# Side-chain swaps in a nanobody against a Flavobacteriales HTH protein

The target is an HTH cro/C1-type domain-containing protein from Flavobacteriales: MKKIFEIQTTQFDLEFINHIKTIRKEKNFTKDELSLAMGVAKSFVSNVESFTQRHKYSTRHIALLAKVFEFKNIADLLDFPTPQYDKIKVTVMQTMNKSGTKALSSQVMKIDPLNK

The starting nanobody (VHH) is: EVQLVESGGGLVQPGRSLTLSCAASGFTVSNSFMGWYRQAPGKQRELVAAIVDGDIFYADSVKGRFTISRDNAKNSIYLQMNSLRPEDTALYYCARTEKLGPFTFKDYWGQGTQVTVSS

Modelled complex:
Amino acid sequence: MKKIFEIQTTQFDLEFINHIKTIRKEKNFTKDELSLAMGVAKSFVSNVESFTQRHKYSTRHIALLAKVFEFKNIADLLDFPTPQYDKIKVTVMQTMNKSGTKALSSQVMKIDPLNK
Amino acid sequence: EVQLVESGGGLVQPGRSLTLSCAASGFTVSNSFMGWYRQAPGKQRELVAAIVDGDIFYADSVKGRFTISRDNAKNSIYLQMNSLRPEDTALYYCARTEKLGPFTFKDYWGQGTQVTVSS
Repeated sequence: MKKIFEIQTTQFDLEFINHIKTIRKEKNFTKDELSLAMGVAKSFVSNVESFTQRHKYSTRHIALLAKVFEFKNIADLLDFPTPQYDKIKVTVMQTMNKSGTKALSSQVMKIDPLNK
Repeated sequence: EVQLVESGGGLVQPGRSLTLSCAASGFTVSNSFMGWYRQAPGKQRELVAAIVDGDIFYADSVKGRFTISRDNAKNSIYLQMNSLRPEDTALYYCARTEKLGPFTFKDYWGQGTQVTVSS
């Protein structure tokens, strides 16, 4: 079962969360393992990576992530393109399990800038 | 050059039907993320219906009343609007979204066609 919906966020948060997700997978961390390594609640990374939750990485978390991932320079953690927009509306498509209670995958289908 | 031309809008009474058409040129609708959007005065533009590959999606406010369809031979998409309500009054746009990267997109918009639902 697939569904589509819109959320509001910032392009920086969207891209940074995905960037960290990529590094997490490359370094073979589960979401729970990364949360625990950061010293935060077990569900934190799962909530941040979810399109249905409002959790975001803060500047404090940037420092924790750089340490956990063993980056010498915080700048190396932030090596991704400058966002074109600030506030955005994101169109997300999710593939759900048979009961419709859990997202098996999520894909960004479109972003729209918000003028405010 | 990508062009999208909407047609079929008008003034209709509540409960009636309209069919919107969007003729596309400069790209193929069959392999595109195509959507119908609407914008009422003073409101943000919102997604009404979308077709991507073989999947069709509707906003909750129009489910069961509106139907999006695609005619690949005419390179067109359509929006059949049944049981129209005054709150459906808006400027309706056909749009194509081209994915350029994981979070980079380019949108192509038509000029819009006005739908007014009033007694």

The site centers on the target strand carrying Val108, Met109 and Lys110, where all three nanobody CDRs make contact. CDR2 also reaches the target's N-terminal strand, and CDR3 rests against a helix bearing Leu14, Glu15 and Asn18. Numbering is sequential along each chain, and every swap is in the binder. All structures and outcomes here are computed, not measured.

## T97D

In CDR3, Thr97 lies against the target's Lys110 and hydrogen-bonds to it. With aspartate there, the mutant is predicted to bind far worse and has no reliable pose. A salt bridge looks plausible on paper, but burying a carboxylate may cost more than it repays.

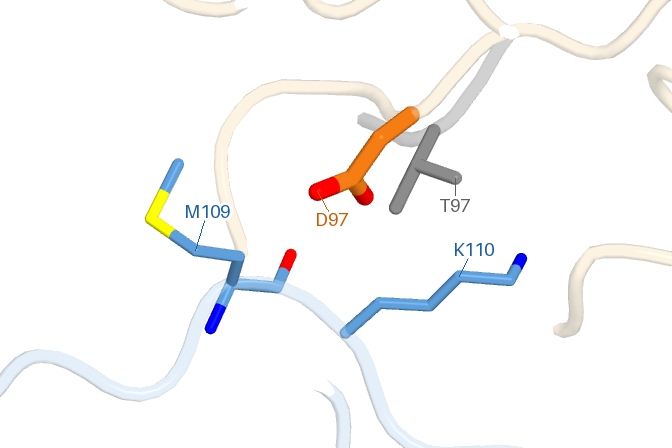
T97D laid onto the earlier design's pose, with the old side chain gray, the new one orange and target Met109 and Lys110 blue. Only one of the repeated predictions is pictured each time, with dashes for its possible hydrogen bonds; some don't hold up in repeat predictions, and the text doesn't count them.

## V52W

Val52 in CDR2 touches the target's Met109. Tryptophan is predicted to be neutral, so valine stays. The larger ring also reaches target Met93, which suggests spare room but little reward for filling it.

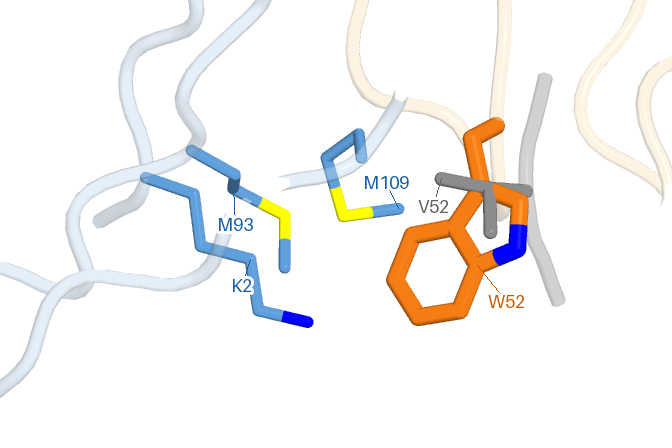
V52W beside target Lys2, Met93 and Met109.

## F33L and F57W

Phe33 in CDR1 sits against the target's Met109 and Lys110, while Phe57 in CDR2 meets its Ile4. This double mutant ranks much worse and cannot be placed with confidence. Either the lost ring at 33 or the extra bulk at 57 could be responsible.

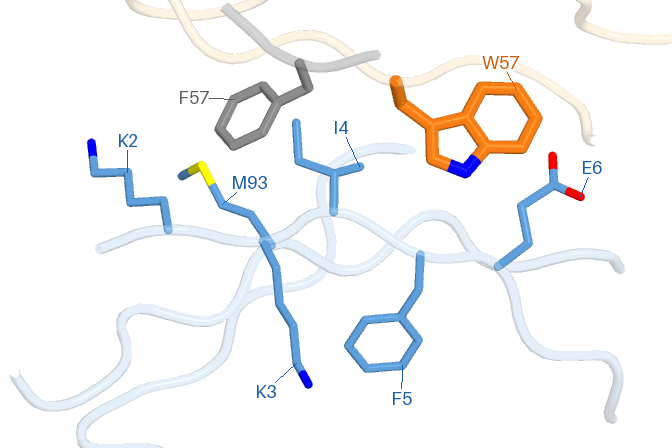
F57W with target Lys2 through Glu6 and Met93.

## F103L

Phe103 in CDR3 contacts the target's Leu14, Glu15, Asn18 and Val108. Leucine is expected to help, and this mutant becomes the best design so far. It keeps those neighbors and adds target Ile111, perhaps because a smaller, nonplanar side chain settles more easily between helix and strand.

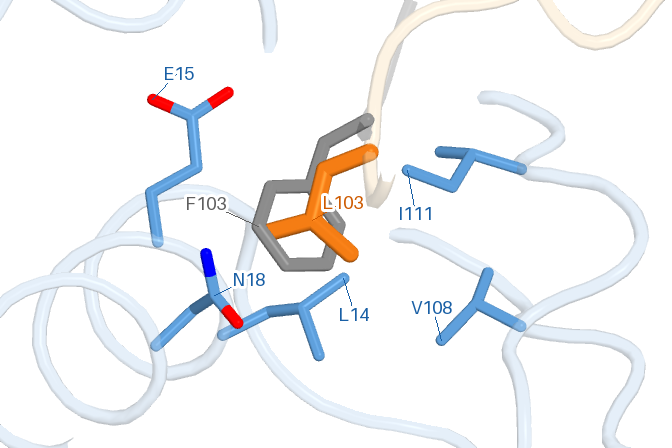
F103L among target Leu14, Glu15, Asn18, Val108 and Ile111.

## P102F and D107Y

In CDR3, Pro102 only grazes the target's Asn18 and Val108, while Asp107 forms a salt bridge with its Lys110, close to its like-charged Asp112. Together the swaps are predicted to be strongly deleterious, and no dependable pose emerges. Losing the charge pair or proline's hold on the loop could explain it.

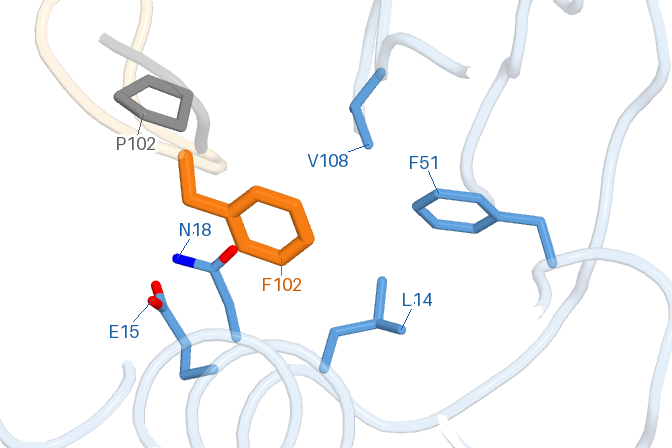
P102F near target Leu14, Glu15, Asn18, Phe51 and Val108.

## F33L

Phe33 now touches the target's Thr91 as well as Met109 and Lys110. Leucine alone ranks about the same and is not kept. It gives up only Thr91, so the ring seems dispensable. That points to F57W as the likelier problem in the earlier pair.

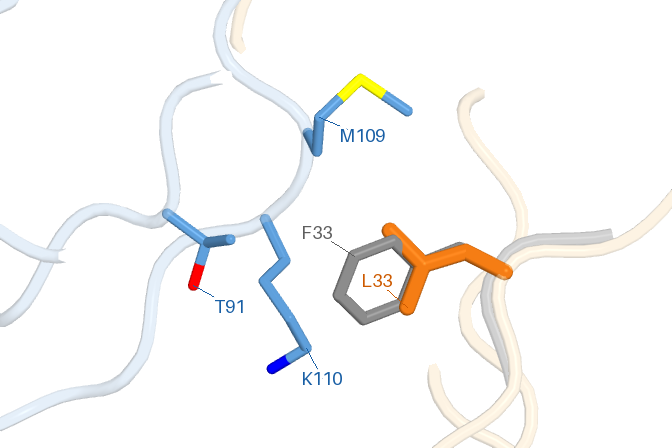
F33L against target Thr91, Met109 and Lys110.

## D107W

This swap replaces Asp107, the salt-bridge partner of target Lys110, and leaves the binder's Pro102 alone. Predicted binding is far worse, with no credible pose. The charge pair probably outweighs any repulsion from target Asp112, though tryptophan's bulk may also matter.

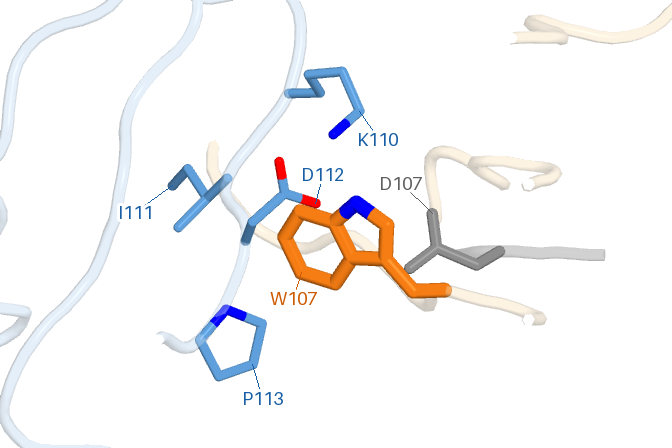
D107W alongside target Lys110 through Pro113.

## T97V

Valine mimics the shape of Thr97 without the hydroxyl that bonds to target Lys110. The ranking hardly moves, so threonine remains. Valine still nestles against the lysine, suggesting that size matters more here than the hydrogen bond.

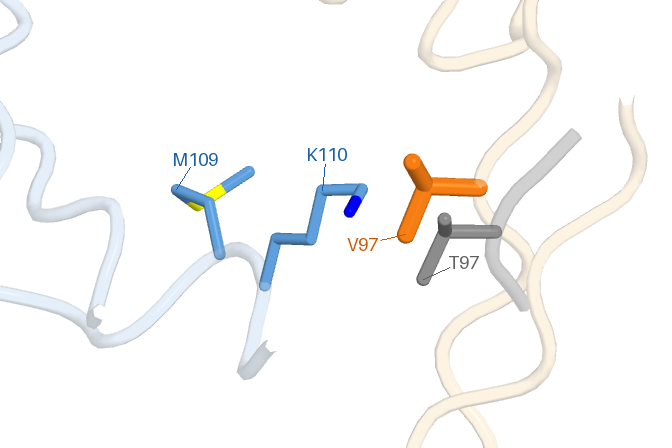
T97V next to target Met109 and Lys110.

## F33D and D55Y

Phe33 covers the target's Thr91, Met109 and Lys110, and Asp55 in CDR2 leans on its Lys2 and Ile4. The pair is expected to hurt badly and yields no trustworthy pose. A charge in the largely nonpolar contact at 33 is a reasonable suspect, but this mutant cannot separate the swaps.

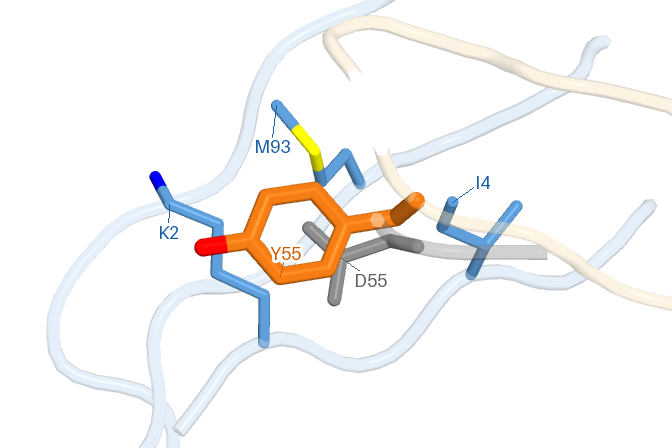
D55Y with target Lys2, Ile4 and Met93.

## V52H and K99I

Val52 touches target Met109, while Lys99 in CDR3 hydrogen-bonds to target Gln107 and the backbone of Val108. The combination is predicted to be neutral and is set aside. Both new side chains contact Met109, so added packing may offset the lost hydrogen bonds.

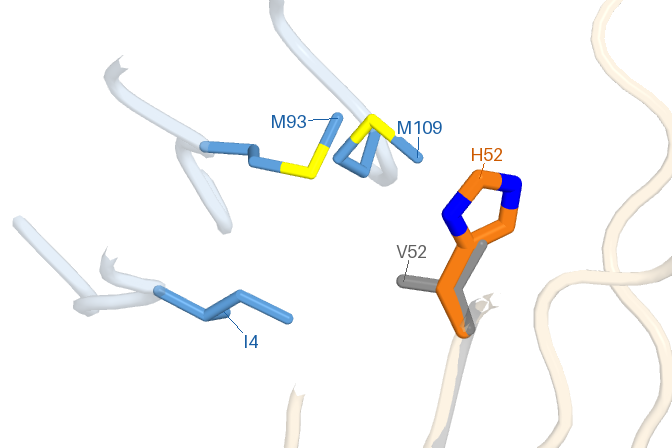
V52H near target Ile4, Met93 and Met109.

## D55T and F105Y

Asp55 meets the target's Lys2 and Ile4, and Phe105 in CDR3 lies along its strand from Val108 to Ile111. This mutant ranks level with the best design so far, and neither swap is kept. Thr55 touches target Lys3 and Ile4, while Tyr105 retains the strand contacts and hydrogen-bonds to the Val108 backbone. That bond may only repay the cost of taking a hydroxyl out of water.

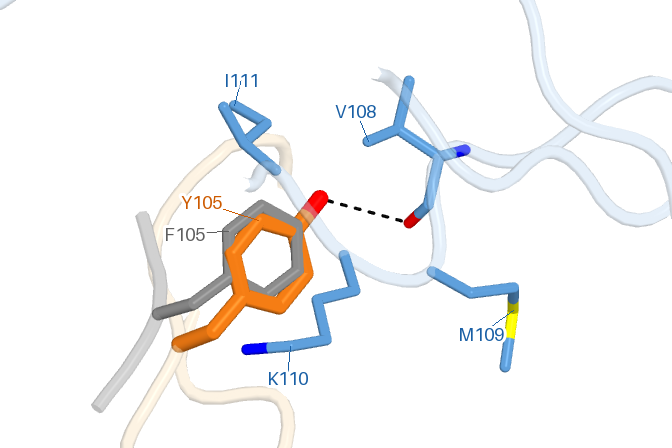
F105Y along target Val108 through Ile111.

## F33I

Isoleucine takes the place of Phe33 over the target's Thr91, Met109 and Lys110. The mutant is predicted to bind much worse, and its pose is uncertain. Since leucine is tolerated, shape is the likely issue: isoleucine branches next to the backbone and may crowd its neighbors.

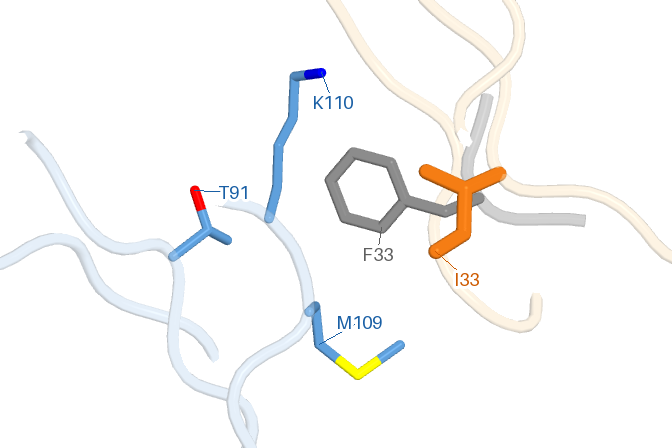
F33I beside target Thr91, Met109 and Lys110.

## F105M

Here a flexible chain replaces the Phe105 ring that spans target Val108 to Ile111. It is expected to make little difference, and phenylalanine stays. Methionine loses Lys110 but holds the rest, so a sizable hydrophobic group seems sufficient.

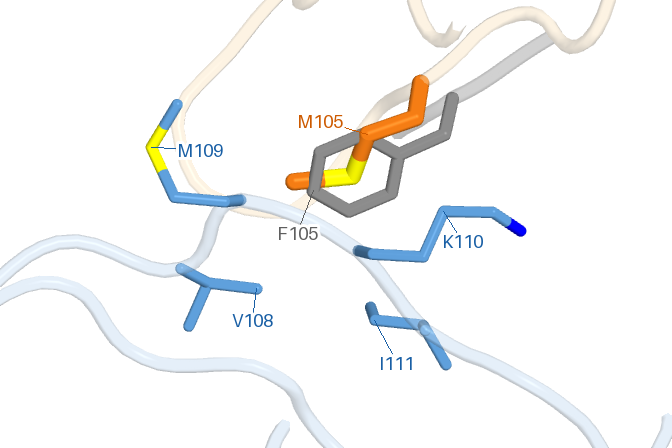
F105M with target Val108 through Ile111.

## I56T and F57Y

In CDR2, Ile56 just brushes the target's Ile4, and Phe57 now rests on its Ile4 and Glu6. The mutant ranks better, so both swaps carry forward. Thr56 remains peripheral, whereas Tyr57 adds contact with target Phe5 and a hydrogen bond to Glu6. The tyrosine hydroxyl is an appealing explanation, although neither swap is tested alone.

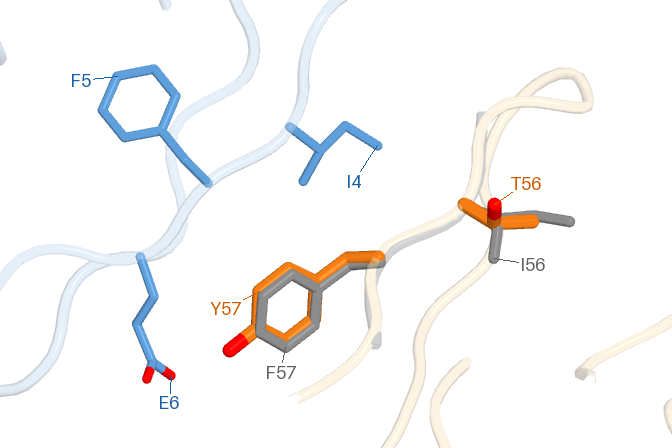
F57Y and I56T by target Ile4, Phe5 and Glu6.

## D55Y

Asp55 still lies against the target's Lys2 and Ile4. Tyrosine is predicted to be beneficial and joins the best design so far. It touches the same residues, so the contacts alone don't explain the gain, but a ring may cover their nonpolar parts better. F33D now looks the likelier cause of the earlier pair's drop.

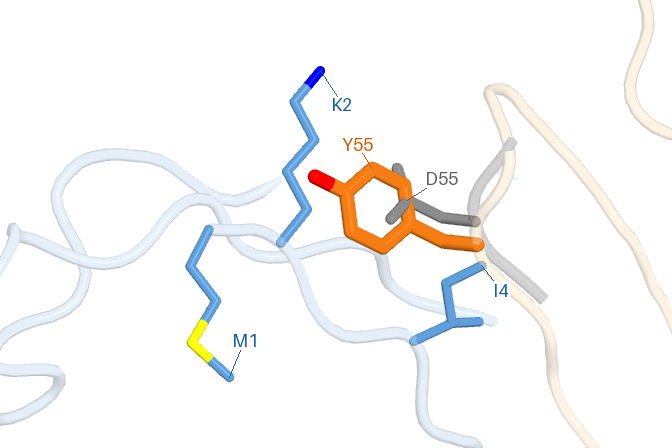
D55Y near target Met1, Lys2 and Ile4.

## T97Y

At this stage Thr97 touches target Lys110 without a hydrogen bond. Tyrosine ranks far worse. It still meets the lysine, while the binder's Phe33 loses target Thr91. So small a change in contacts hardly accounts for the drop, though a large ring may crowd the center of the interface.

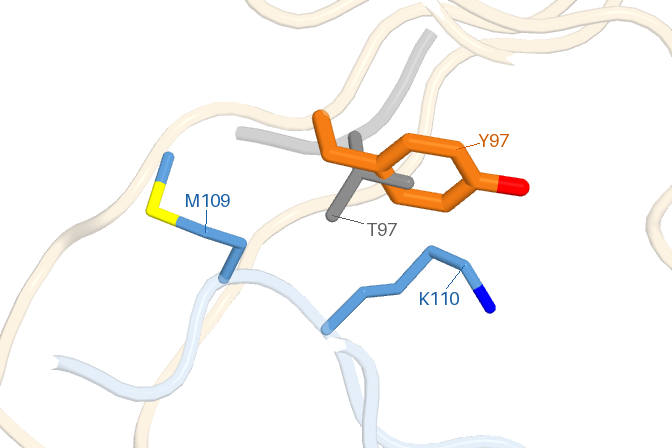
T97Y against target Met109 and Lys110.

## Y55Q and T97W

Tyr55 covers the target's Lys2 and Ile4, and Thr97 adjoins its Lys110. These swaps are expected to hurt substantially. Both new residues keep those partners, but the binder loses the salt bridge from Asp107 to target Lys110 and the hydrogen bond from Lys99 to target Gln107. Crowding at 97 would fit, although Y55Q may contribute.

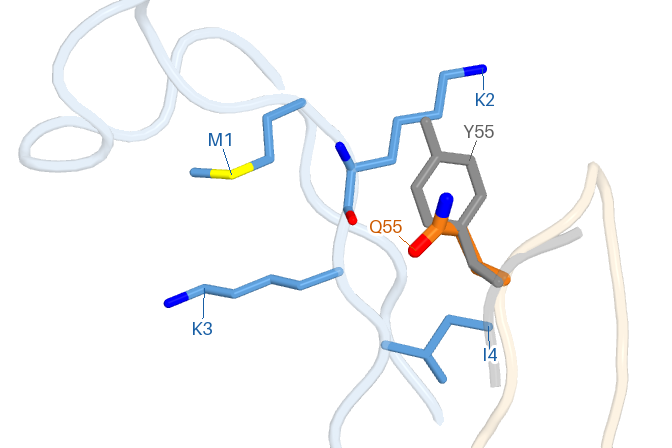
Y55Q alongside target Met1 through Ile4.

## Y57R and L103T

Tyr57 lies along the target's Ile4, Phe5 and Glu6, and Leu103 contacts its Leu14, Glu15, Asn18 and Val108. The mutant is predicted to bind far worse. Arg57 loses Glu6 despite their opposite charges, and Thr103 keeps only Leu14 and Asn18. Either loss could be the cause.

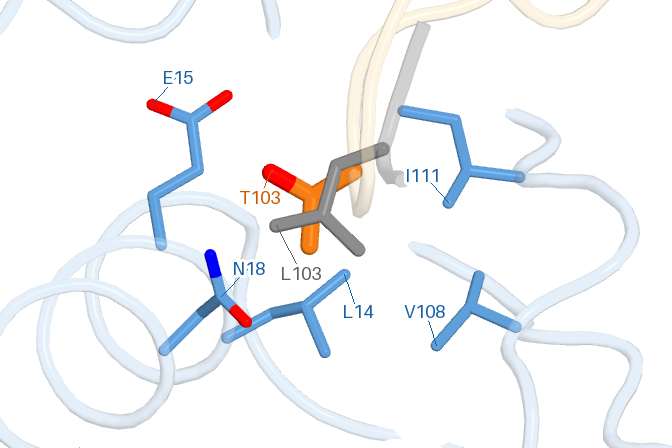
L103T among target Leu14, Glu15, Asn18, Val108 and Ile111.

## The best design and what the target wants

The best design overall carries D55Y, I56T, F57Y and F103L: EVQLVESGGGLVQPGRSLTLSCAASGFTVSNSFMGWYRQAPGKQRELVAAIVDGYTYYADSVKGRFTISRDNAKNSIYLQMNSLRPEDTALYYCARTEKLGPLTFKDYWGQGTQVTVSS

It ranks far better than the start, and its interface is predicted with moderate confidence.

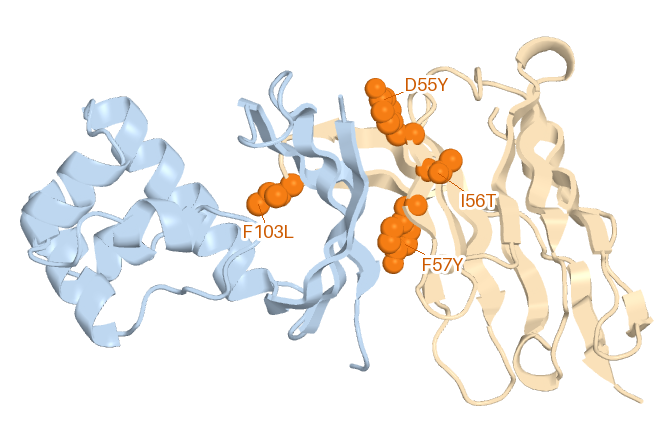
The final complex, with the target pale blue, the binder pale orange and side chains that differ from the start as orange spheres.

The predictions favor a close fit around the target's Met109 and Lys110. On the binder, that means phenylalanine or leucine at 33, a small uncharged threonine or valine at 97, and aspartate at 107 to pair with the lysine. Position 105 accepts phenylalanine, tyrosine or methionine, and 52 tolerates larger residues without a clear gain.

On either side of this center, they favor leucine at binder position 103 against the helix, and tyrosines at 55 and 57 along the N-terminal strand, the latter together with Thr56.

They argue against aspartate or large rings at 97, isoleucine at 33, and trading Asp107 for an aromatic. F33D, F57W, Y57R, P102F and L103T also deserve caution, though each appears only in a double mutant.